The target is holo-[acyl-carrier-protein] synthase from Nitrosomonas eutropha.

Target sequence: MIYGIGTDLVDPARIAGSLERYGERFARRVLADSEWSEYVRQTRPEVFLAKRFAAKEAFSKAVGTGLRTPVMFGNIAVQHDTQGKPYFEFHQELIDWIGQRGIVSHHLSISDELTLASAFVVLEK

Starting nanobody, numbered sequentially rather than by an antibody scheme: QLQLVESGGGLVQAGGSMRLSCAASRNSDIAVMGWHRQAPGKQRELVAKIGPRGIFYADSVKGRFTISRDNTKNTVYLQMNSLKVEDTAVYYCAADEFGKVLRYWGQGTQVTVSS

Computed backbone of the complex, before any changes:
């Protein structure tokens, strides 16, 4: 049964502007610790961050609260299976919080085209 | 239900080594396996985890601990070298399934490092 859905669109150019203005403080705000090794190897960091930002924003919309503790970027990691399919990995604090709401599973899709990154999240109860 | 069984804990002298094992009751759909630890009076903390595309270590154990996974046996290992008294804790195996919220936990195994 569907608990909620969320979508988000992010322009990598706005991410590039944020990186220019705030430096790595911006990236640290967007990424969980486990995402750092992949991030530092990116040739297009603004595209990488745009996708992660969109995914995590879409998640926050799907839960219905937006970004508020414990629904915070640092508690959410976007990981990929061997086929490149994205999925979420959550900090335990967030697992407990979303589990209390009856959420048991998630689906994540991420796409980018030209000047946009998009993410779509479905949460199931 | 996914069940996790740890083994390999015990008592060891500071500077020594120990290897923990954790076997999962089934193979499919496990995305991430890892180790957490909880010292007396402290919160449980992530030590290391291994997923399809990478490995993560807490800063406190980098260079001393090594995580590995044998997918044919559904087993994750933690090799702990250069052990310190501060590494004394109950070590818990954890596993996440793809697309699921719930994290599965083992019952824990005590590791005690004596000076």
């Amino acid at each position: 049964m569907i608990y909620g859905i969320g979508t988000d669109l992010v322009d990598p150019a706005r991410i590039a502007g944020s990186l220019e203005r705030y430096g790595e403080r911006f990236a640290r705000r967007v990424l969980a610790d486990s995402e750092w090794s992949e991030y530092v190897r990116q040739t297009r960091p603004e595209v990488f961050l745009a996708k992660r930002f969109a995914a995590k924003e879409a998640f926050s919309k799907a839960v219905g609260t937006g970004l508020r503790t414990p629904v915070m970027f640092g508690n959410i990691a976007v990981q990929h299976d061997t086929q490149g399919k994205p999925y979420f990995e959550f900090h335990q604090e967030l697992i407990d919080w979303i589990g209390q709401r009856g959420i048991v599973s998630h689906h994540l899709s991420i796409s980018d085209e030209l000047t946009l990154a998009s993410a779509f999240v479905v949460l199931e109860k | 239900q996914l069940q996790l069984v740890e083994s390999g804990g015990g008592l060891v002298q500071a500077g020594g080594s120990m290897r923990l094992s954790c076997a999962a009751s089934r193979n499919s759909d496990i995305a991430v396996m890892g180790w957490h630890r909880q010292a007396p009076g402290k919160q449980r903390e992530l030590v290391a985890k291994i997923g399809p595309r990478g490995i993560f270590y807490a800063d406190s154990v980098k260079g001393r601990f090594t995580i590995s996974r044998d997918n044919t046996k559904n087993t994750v290992y933690l090799q702990m070298n250069s052990l310190k008294v501060e590494d004394t804790a109950v070590y818990y195996c954890a596993a996440d399934e793809f697309g699921k919220v719930l994290r599965y936990w083992g019952q824990g195994t005590q590791v005690t490092v004596s000076s």

All structures and binding outcomes here are computed predictions, with no measurements behind them.

The first mutant changes the binder's Phe56 to Tyr in CDR2 and Leu102 to Arg in CDR3, and predicted affinity rises. Tyr56 rests against the target's helical residues Asp33 and Ser34, just as Phe does, while neither Leu nor Arg at 102 keeps a lasting contact with the target. Nearby, binder Lys100 gains a hydrogen bond to target Ser105. The contacts don't reveal which replacement helps. Both go into the running best.

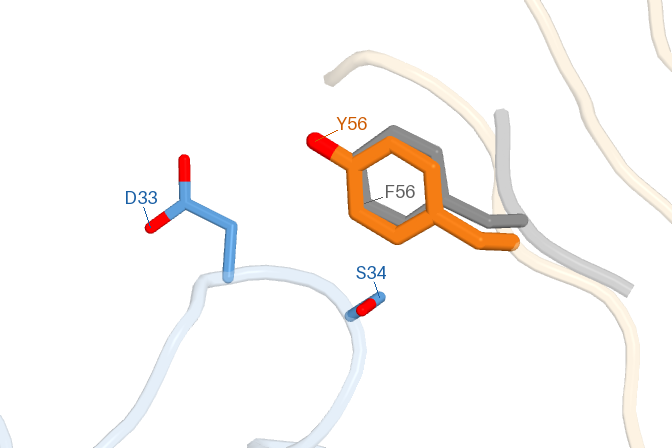
Phe56 to Tyr, with the old side chain in gray, the new one in orange, and target Asp33 and Ser34 in blue. The close-ups each come from a single predicted structure, whose polar contacts are dashed; the text goes by what most predictions agree on, which may be fewer bonds.

Pro52 to Ser in CDR2, together with Phe98 to Leu in CDR3, comes out behind in the prediction. Ser52 keeps proline's contact with target Asp81 and adds hydrogen bonds to the backbone of target His80 and Thr82, but neighboring binder Arg53 loses its bond to the Asp81 backbone. Leu98 still meets target Tyr87, yet no longer reaches Asp81 as Phe does. Either loss might outweigh the new bonds, and neither replacement is kept.

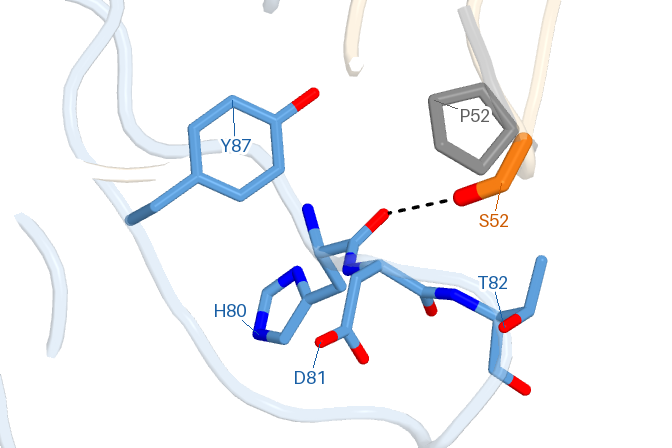
Pro52 to Ser, with target His80, Asp81, Thr82 and Tyr87.

On its own, Phe98 to Tyr is predicted to be harmful. Either ring lies against target Asp81 and Tyr87, so the added hydroxyl finds no new partner, and binder Lys100 loses its hydrogen bond to target Ser105. A small shift in CDR3 may be the cause. The running best stays as it is.

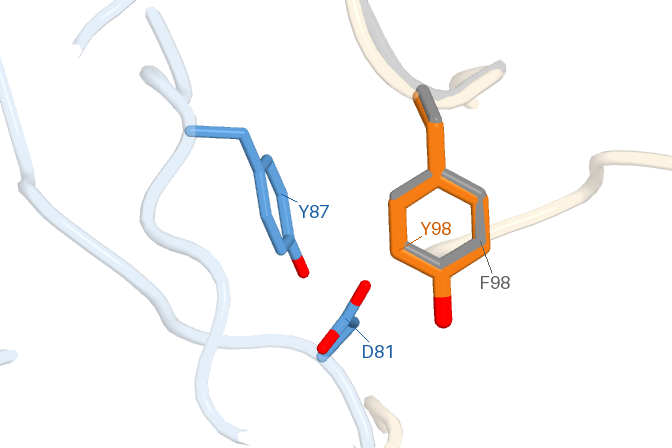
Phe98 to Tyr beside target Asp81 and Tyr87.

With Tyr56 to Lys and, in CDR3, Arg103 to Asp, predicted affinity falls sharply. In the running best, Tyr56 covers target Asp33 and Ser34, while Arg103 hydrogen-bonds to target Gln92 and the Phe90 backbone and leans on Ile95. The mutant cannot be placed on the target with confidence, so its contacts are unknown. A short, negative Asp is unlikely to do the work of a long hydrogen-bond donor, though losing the ring at 56 may contribute. The pair is dropped.

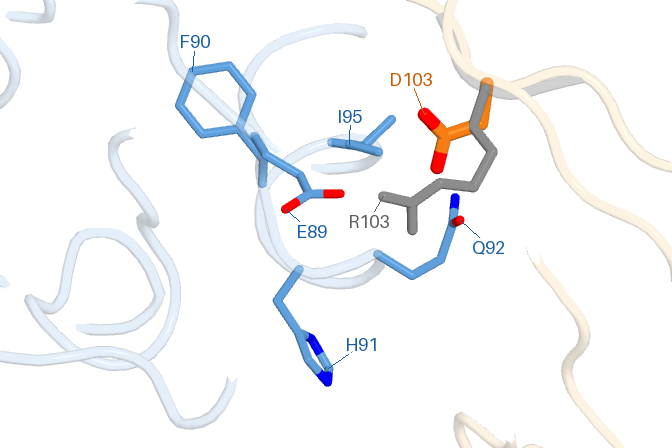
Arg103 to Asp, with the mutant laid onto the earlier design's pose near target Glu89, Phe90, His91, Gln92 and Ile95.

Next, Val32 to Thr in CDR1 is combined with Phe98 to Tyr, and predicted affinity increases. Val32 only grazes target Tyr87 and Glu89, whereas Thr32 sits against Glu89 and hydrogen-bonds to it. Thr is about the size and shape of Val, but offers the carboxylate a hydroxyl in place of a methyl. Tyr98 keeps the contacts with target Asp81 and Tyr87. Since Tyr98 alone does worse in the same background, the gain points to Thr32. Both replacements are carried forward.

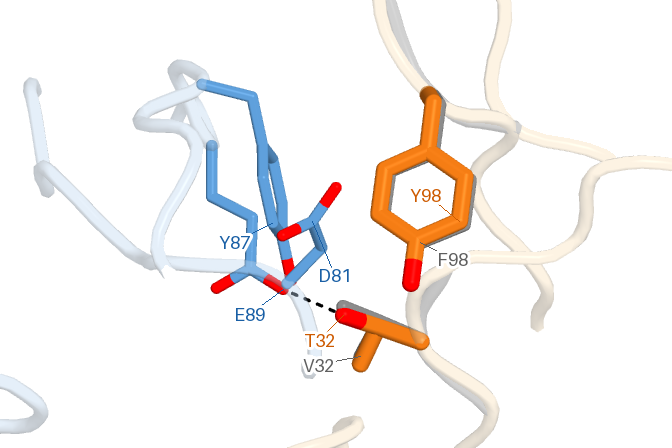
Val32 to Thr and Phe98 to Tyr, with target Asp81, Tyr87 and Glu89.

Reverting Tyr56 to Phe leaves predicted affinity about the same. Both rings lie against target Asp33 and Ser34, so the hydroxyl appears dispensable. This hints that Arg102 contributes to the first mutant's gain, although that replacement is not tested alone. The running best keeps Tyr56.

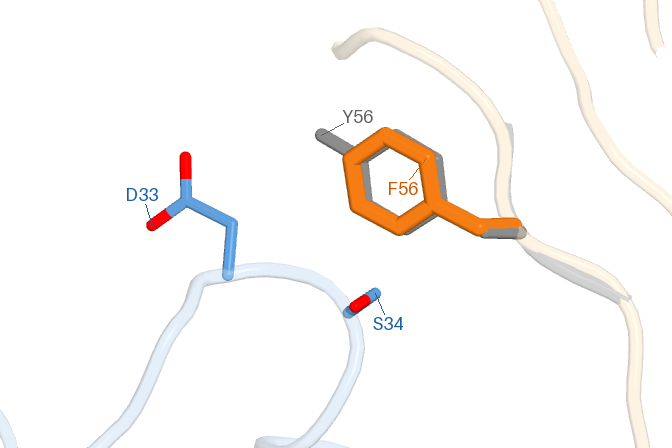
Tyr56 to Phe next to target Asp33 and Ser34.

Changing Val101 to Tyr in CDR3 is predicted to be very harmful. Val101 nestles among target Ile95, Ile98, Ile103 and Val104, and its backbone hydrogen-bonds to that of Val104. With Tyr there, no reliable binding arrangement emerges. This hydrophobic patch probably suits a compact aliphatic side chain and has trouble accommodating a long ring with a polar tip. Val101 stays.

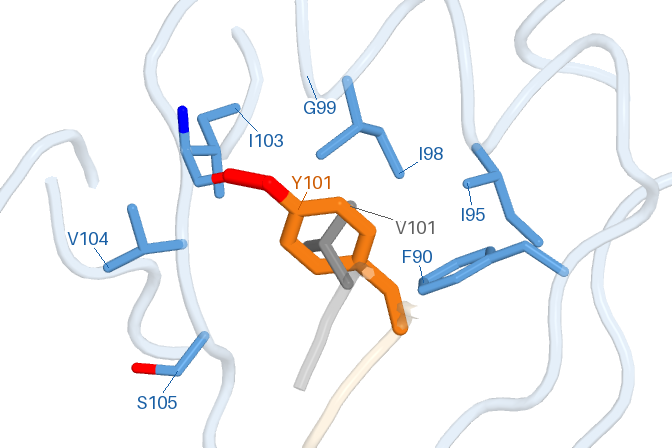
Val101 to Tyr among target Phe90, Ile95, Ile98, Gly99, Ile103, Val104 and Ser105.

The mutant carrying Tyr56 to His and Arg103 to Asn comes out far behind in the prediction. Its position on the target is too uncertain to tell what becomes of the Tyr56 contacts with target Asp33 and Ser34, or the Arg103 contacts with target Phe90, Gln92 and Ile95. Asn can donate hydrogen bonds, but lacks the reach and charge of Arg. That is a plausible cause, though it cannot be separated from the effect of His56. Neither is adopted.

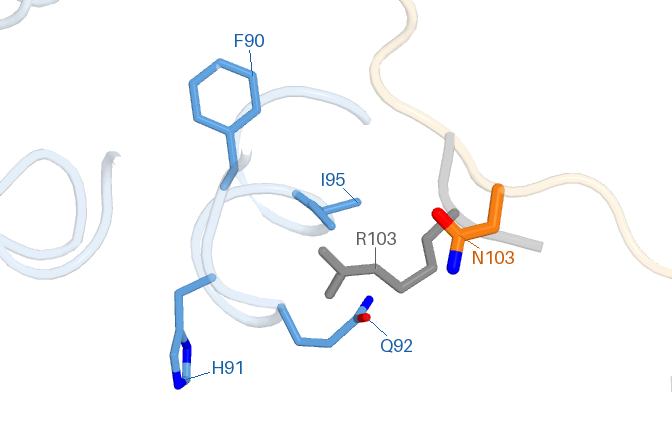
Arg103 to Asn, with target Phe90, His91, Gln92 and Ile95.

Pairing Tyr98 to Leu with Val101 to Phe makes predicted affinity decrease steeply. Leu98 holds on to target Tyr87 and gives up Asp81. Phe101 retains the backbone bond to target Val104 and the contacts with Ile98, Ile103 and Val104, but leaves Ile95 and reaches target Phe59, Phe90, Ser105, His106 and Leu123. Binder Pro52 also picks up target Thr82, and the binder's Gly99 backbone gains a bond to His106.

The broader contact may reflect a ring crowding a site that fits Val, which would agree with the Tyr101 result. Leu98 could share the blame, and the running best is unchanged.

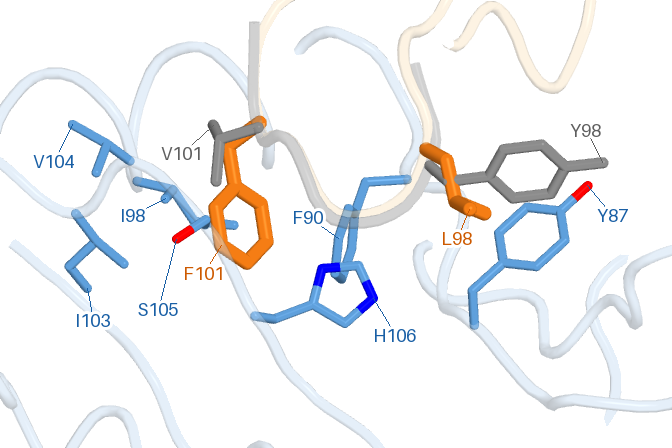
Val101 to Phe and Tyr98 to Leu, with target Tyr87, Phe90, Ile98 and Ile103 through His106.

Gly54 to Asn, in CDR2, is predicted to be helpful. Gly54 has no steady partner on the target, while Asn54 hydrogen-bonds to target Gln79. Amides can both donate and accept hydrogen bonds, so these side chains pair readily. The likely benefit is an added contact that costs none of the existing ones. This mutant becomes the running best.

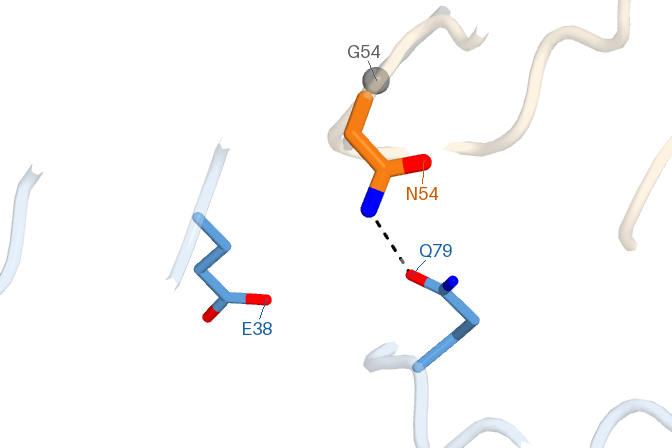
Gly54 to Asn near target Glu38 and Gln79.

When Ala31 to Leu in CDR1 accompanies Arg53 to His in CDR2, predicted affinity falls. Leu31 keeps alanine's contact with target Tyr87 and extends to Asp81. Like Arg, His53 lies against target His80 and bonds to the Asp81 backbone, but it merely rests on Thr82, where Arg hydrogen-bonds to the backbone. The binder's Lys100 backbone also loses a bond to target His106. Trading hydrogen bonds for surface contact may be a poor exchange here, though neither replacement is isolated. Both are set aside.

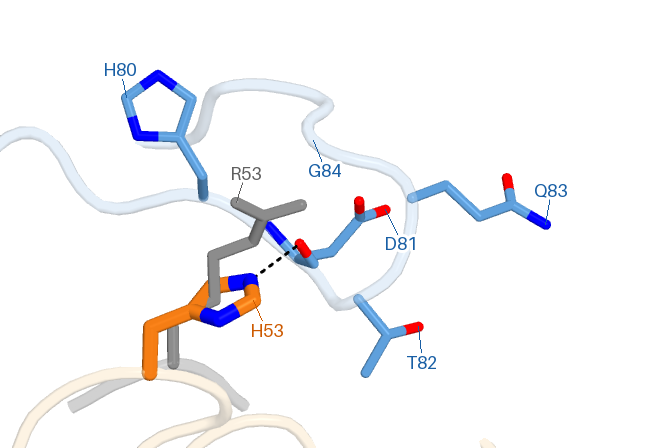
Arg53 to His alongside target His80, Asp81, Thr82, Gln83 and Gly84.

Together, Asn54 to Val and Tyr98 to Leu are predicted to be harmless, with no clear gain either. Val54 touches target Gln79 instead of hydrogen-bonding to it. Leu98 again keeps target Tyr87 and loses Asp81, while binder Pro52 gains contact with target Thr82. Unless opposite effects cancel, simply reaching Gln79 may be enough at 54, and a ring is not essential at 98. That also makes Phe101 the likelier cause of the steep drop in its pairing with Leu98. The running best retains Asn54 and Tyr98.

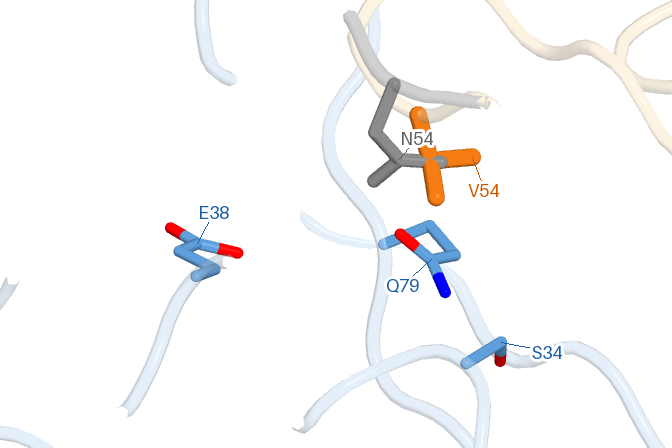
Asn54 to Val, with target Ser34, Glu38 and Gln79.

Thr32 to Lys comes out behind in the prediction. A positive side chain near target Glu89 sounds attractive, but Lys32 only brushes it, losing the close fit and hydrogen bond of Thr. New contacts from binder Lys49 to Glu89 and from binder Pro52 to target Tyr87 do not compensate. Lys is probably too long to place its amine where the short Thr places its hydroxyl, so Thr32 remains.

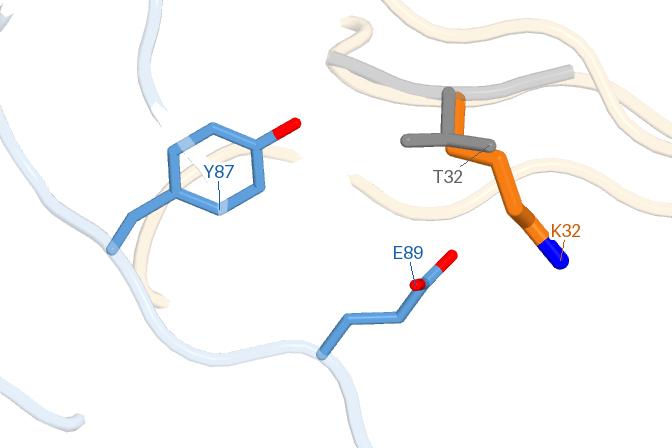
Thr32 to Lys beside target Tyr87 and Glu89.

For Tyr56 to Ser plus Tyr98 to Met, predicted affinity decreases. Where Tyr56 spans target Asp33 and Ser34, the small Ser hardly reaches Ser34. Met98 meets target Tyr87 but lacks the ring's contact with Asp81. Both replacements shrink the contact surface. Because Leu98 can lose the same contact without an overall penalty, position 56 is the stronger suspect, though this is unproven. The mutant is discarded.

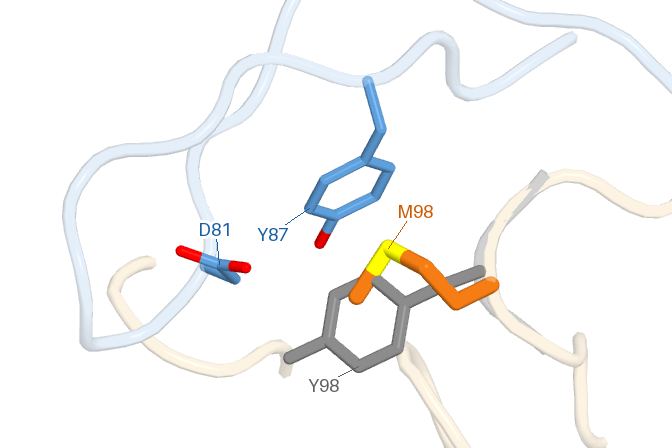
Tyr98 to Met, with target Asp81 and Tyr87.

Combining Tyr56 to Leu with Asp96 to Lys in CDR3 is predicted to be strongly harmful. Asp96 sits close to the like charge of target Glu89, and Lys96 looks better locally, lying against Glu89 and bonding to the backbone of target Phe88. Leu56 keeps target Ser34 but loses Asp33.

Hydrogen bonds shift elsewhere too. Binder Asn54 gains one to the target's Ser34 backbone, and binder Arg53 loses its bond to the target's Thr82 backbone. Target His106 gains a bond from the binder's Gly99 backbone and loses that with the Lys100 backbone. These contacts don't explain so large a drop. Asp96 may help shape CDR3, or the ring at 56 may matter. Neither replacement is kept.

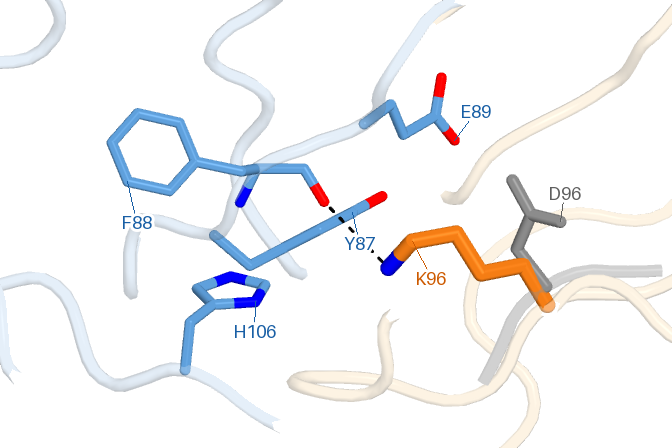
Asp96 to Lys near target Tyr87, Phe88, Glu89 and His106.

With Arg103 to Leu alone, predicted affinity falls a long way. Leu preserves the nonpolar contact with target Ile95 but cannot make arginine's hydrogen bonds to Gln92 and the Phe90 backbone. The binder's Lys100 backbone also loses its bond to target His106. This suggests that the polar head of Arg, held at full reach, is what counts, consistent with the mutants containing Asp103 and Asn103. Arg103 stays.

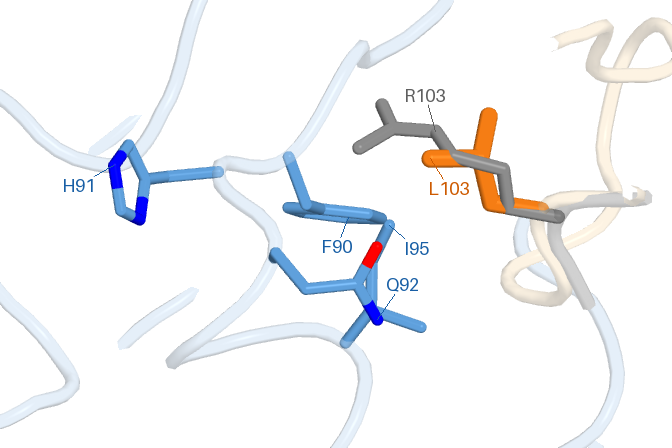
Arg103 to Leu, with target Phe90, His91, Gln92 and Ile95.

The best design overall carries Val32 to Thr, Gly54 to Asn, Phe56 to Tyr, Phe98 to Tyr and Leu102 to Arg. It comes out far ahead of the start in the prediction, with a confidently modelled interface.

Final sequence: QLQLVESGGGLVQAGGSMRLSCAASRNSDIATMGWHRQAPGKQRELVAKIGPRNIYYADSVKGRFTISRDNTKNTVYLQMNSLKVEDTAVYYCAADEYGKVRRYWGQGTQVTVSS

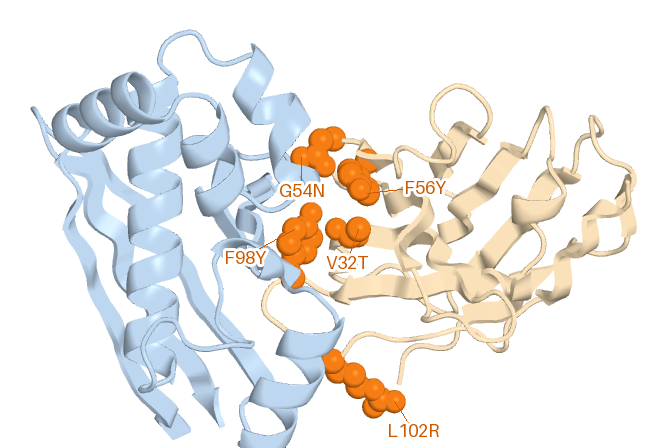
The whole final complex, with the target in pale blue, the binder in pale orange, and side chains that differ from the start as orange spheres.

Against this target, the predictions most strongly favor keeping the binder's CDR3 anchors. Position 101 suits a compact Val, which fits the patch of target Ile95, Ile98, Ile103 and Val104 while pairing with the target's backbone. Position 103 suits Arg, which reaches target Gln92 and the Phe90 backbone. The clearest predicted gains come from modest side chains at underused positions: Thr32 to hydrogen-bond with target Glu89, and Asn54, or perhaps Val, to reach target Gln79.

The favored designs also keep Phe or Tyr at binder position 56 over target Asp33 and Ser34, and Pro52 and Arg53 along target His80 to Thr82, although the evidence against alternatives comes from paired replacements. Binder position 98 contacts target Tyr87 and seems more tolerant, with no sign that Tyr improves on Phe. Binder Lys49 forms a salt bridge with target Glu89, and the Gly99 and Lys100 backbones bond to target His106, but these positions are untested.

The predictions argue against aromatic rings at binder position 101, shorter side chains at 103 and Lys at 32, and more tentatively against giving up Phe or Tyr at 56. They also caution against designing by charge alone: both mutants that put a new Lys beside target Glu89 lose predicted affinity.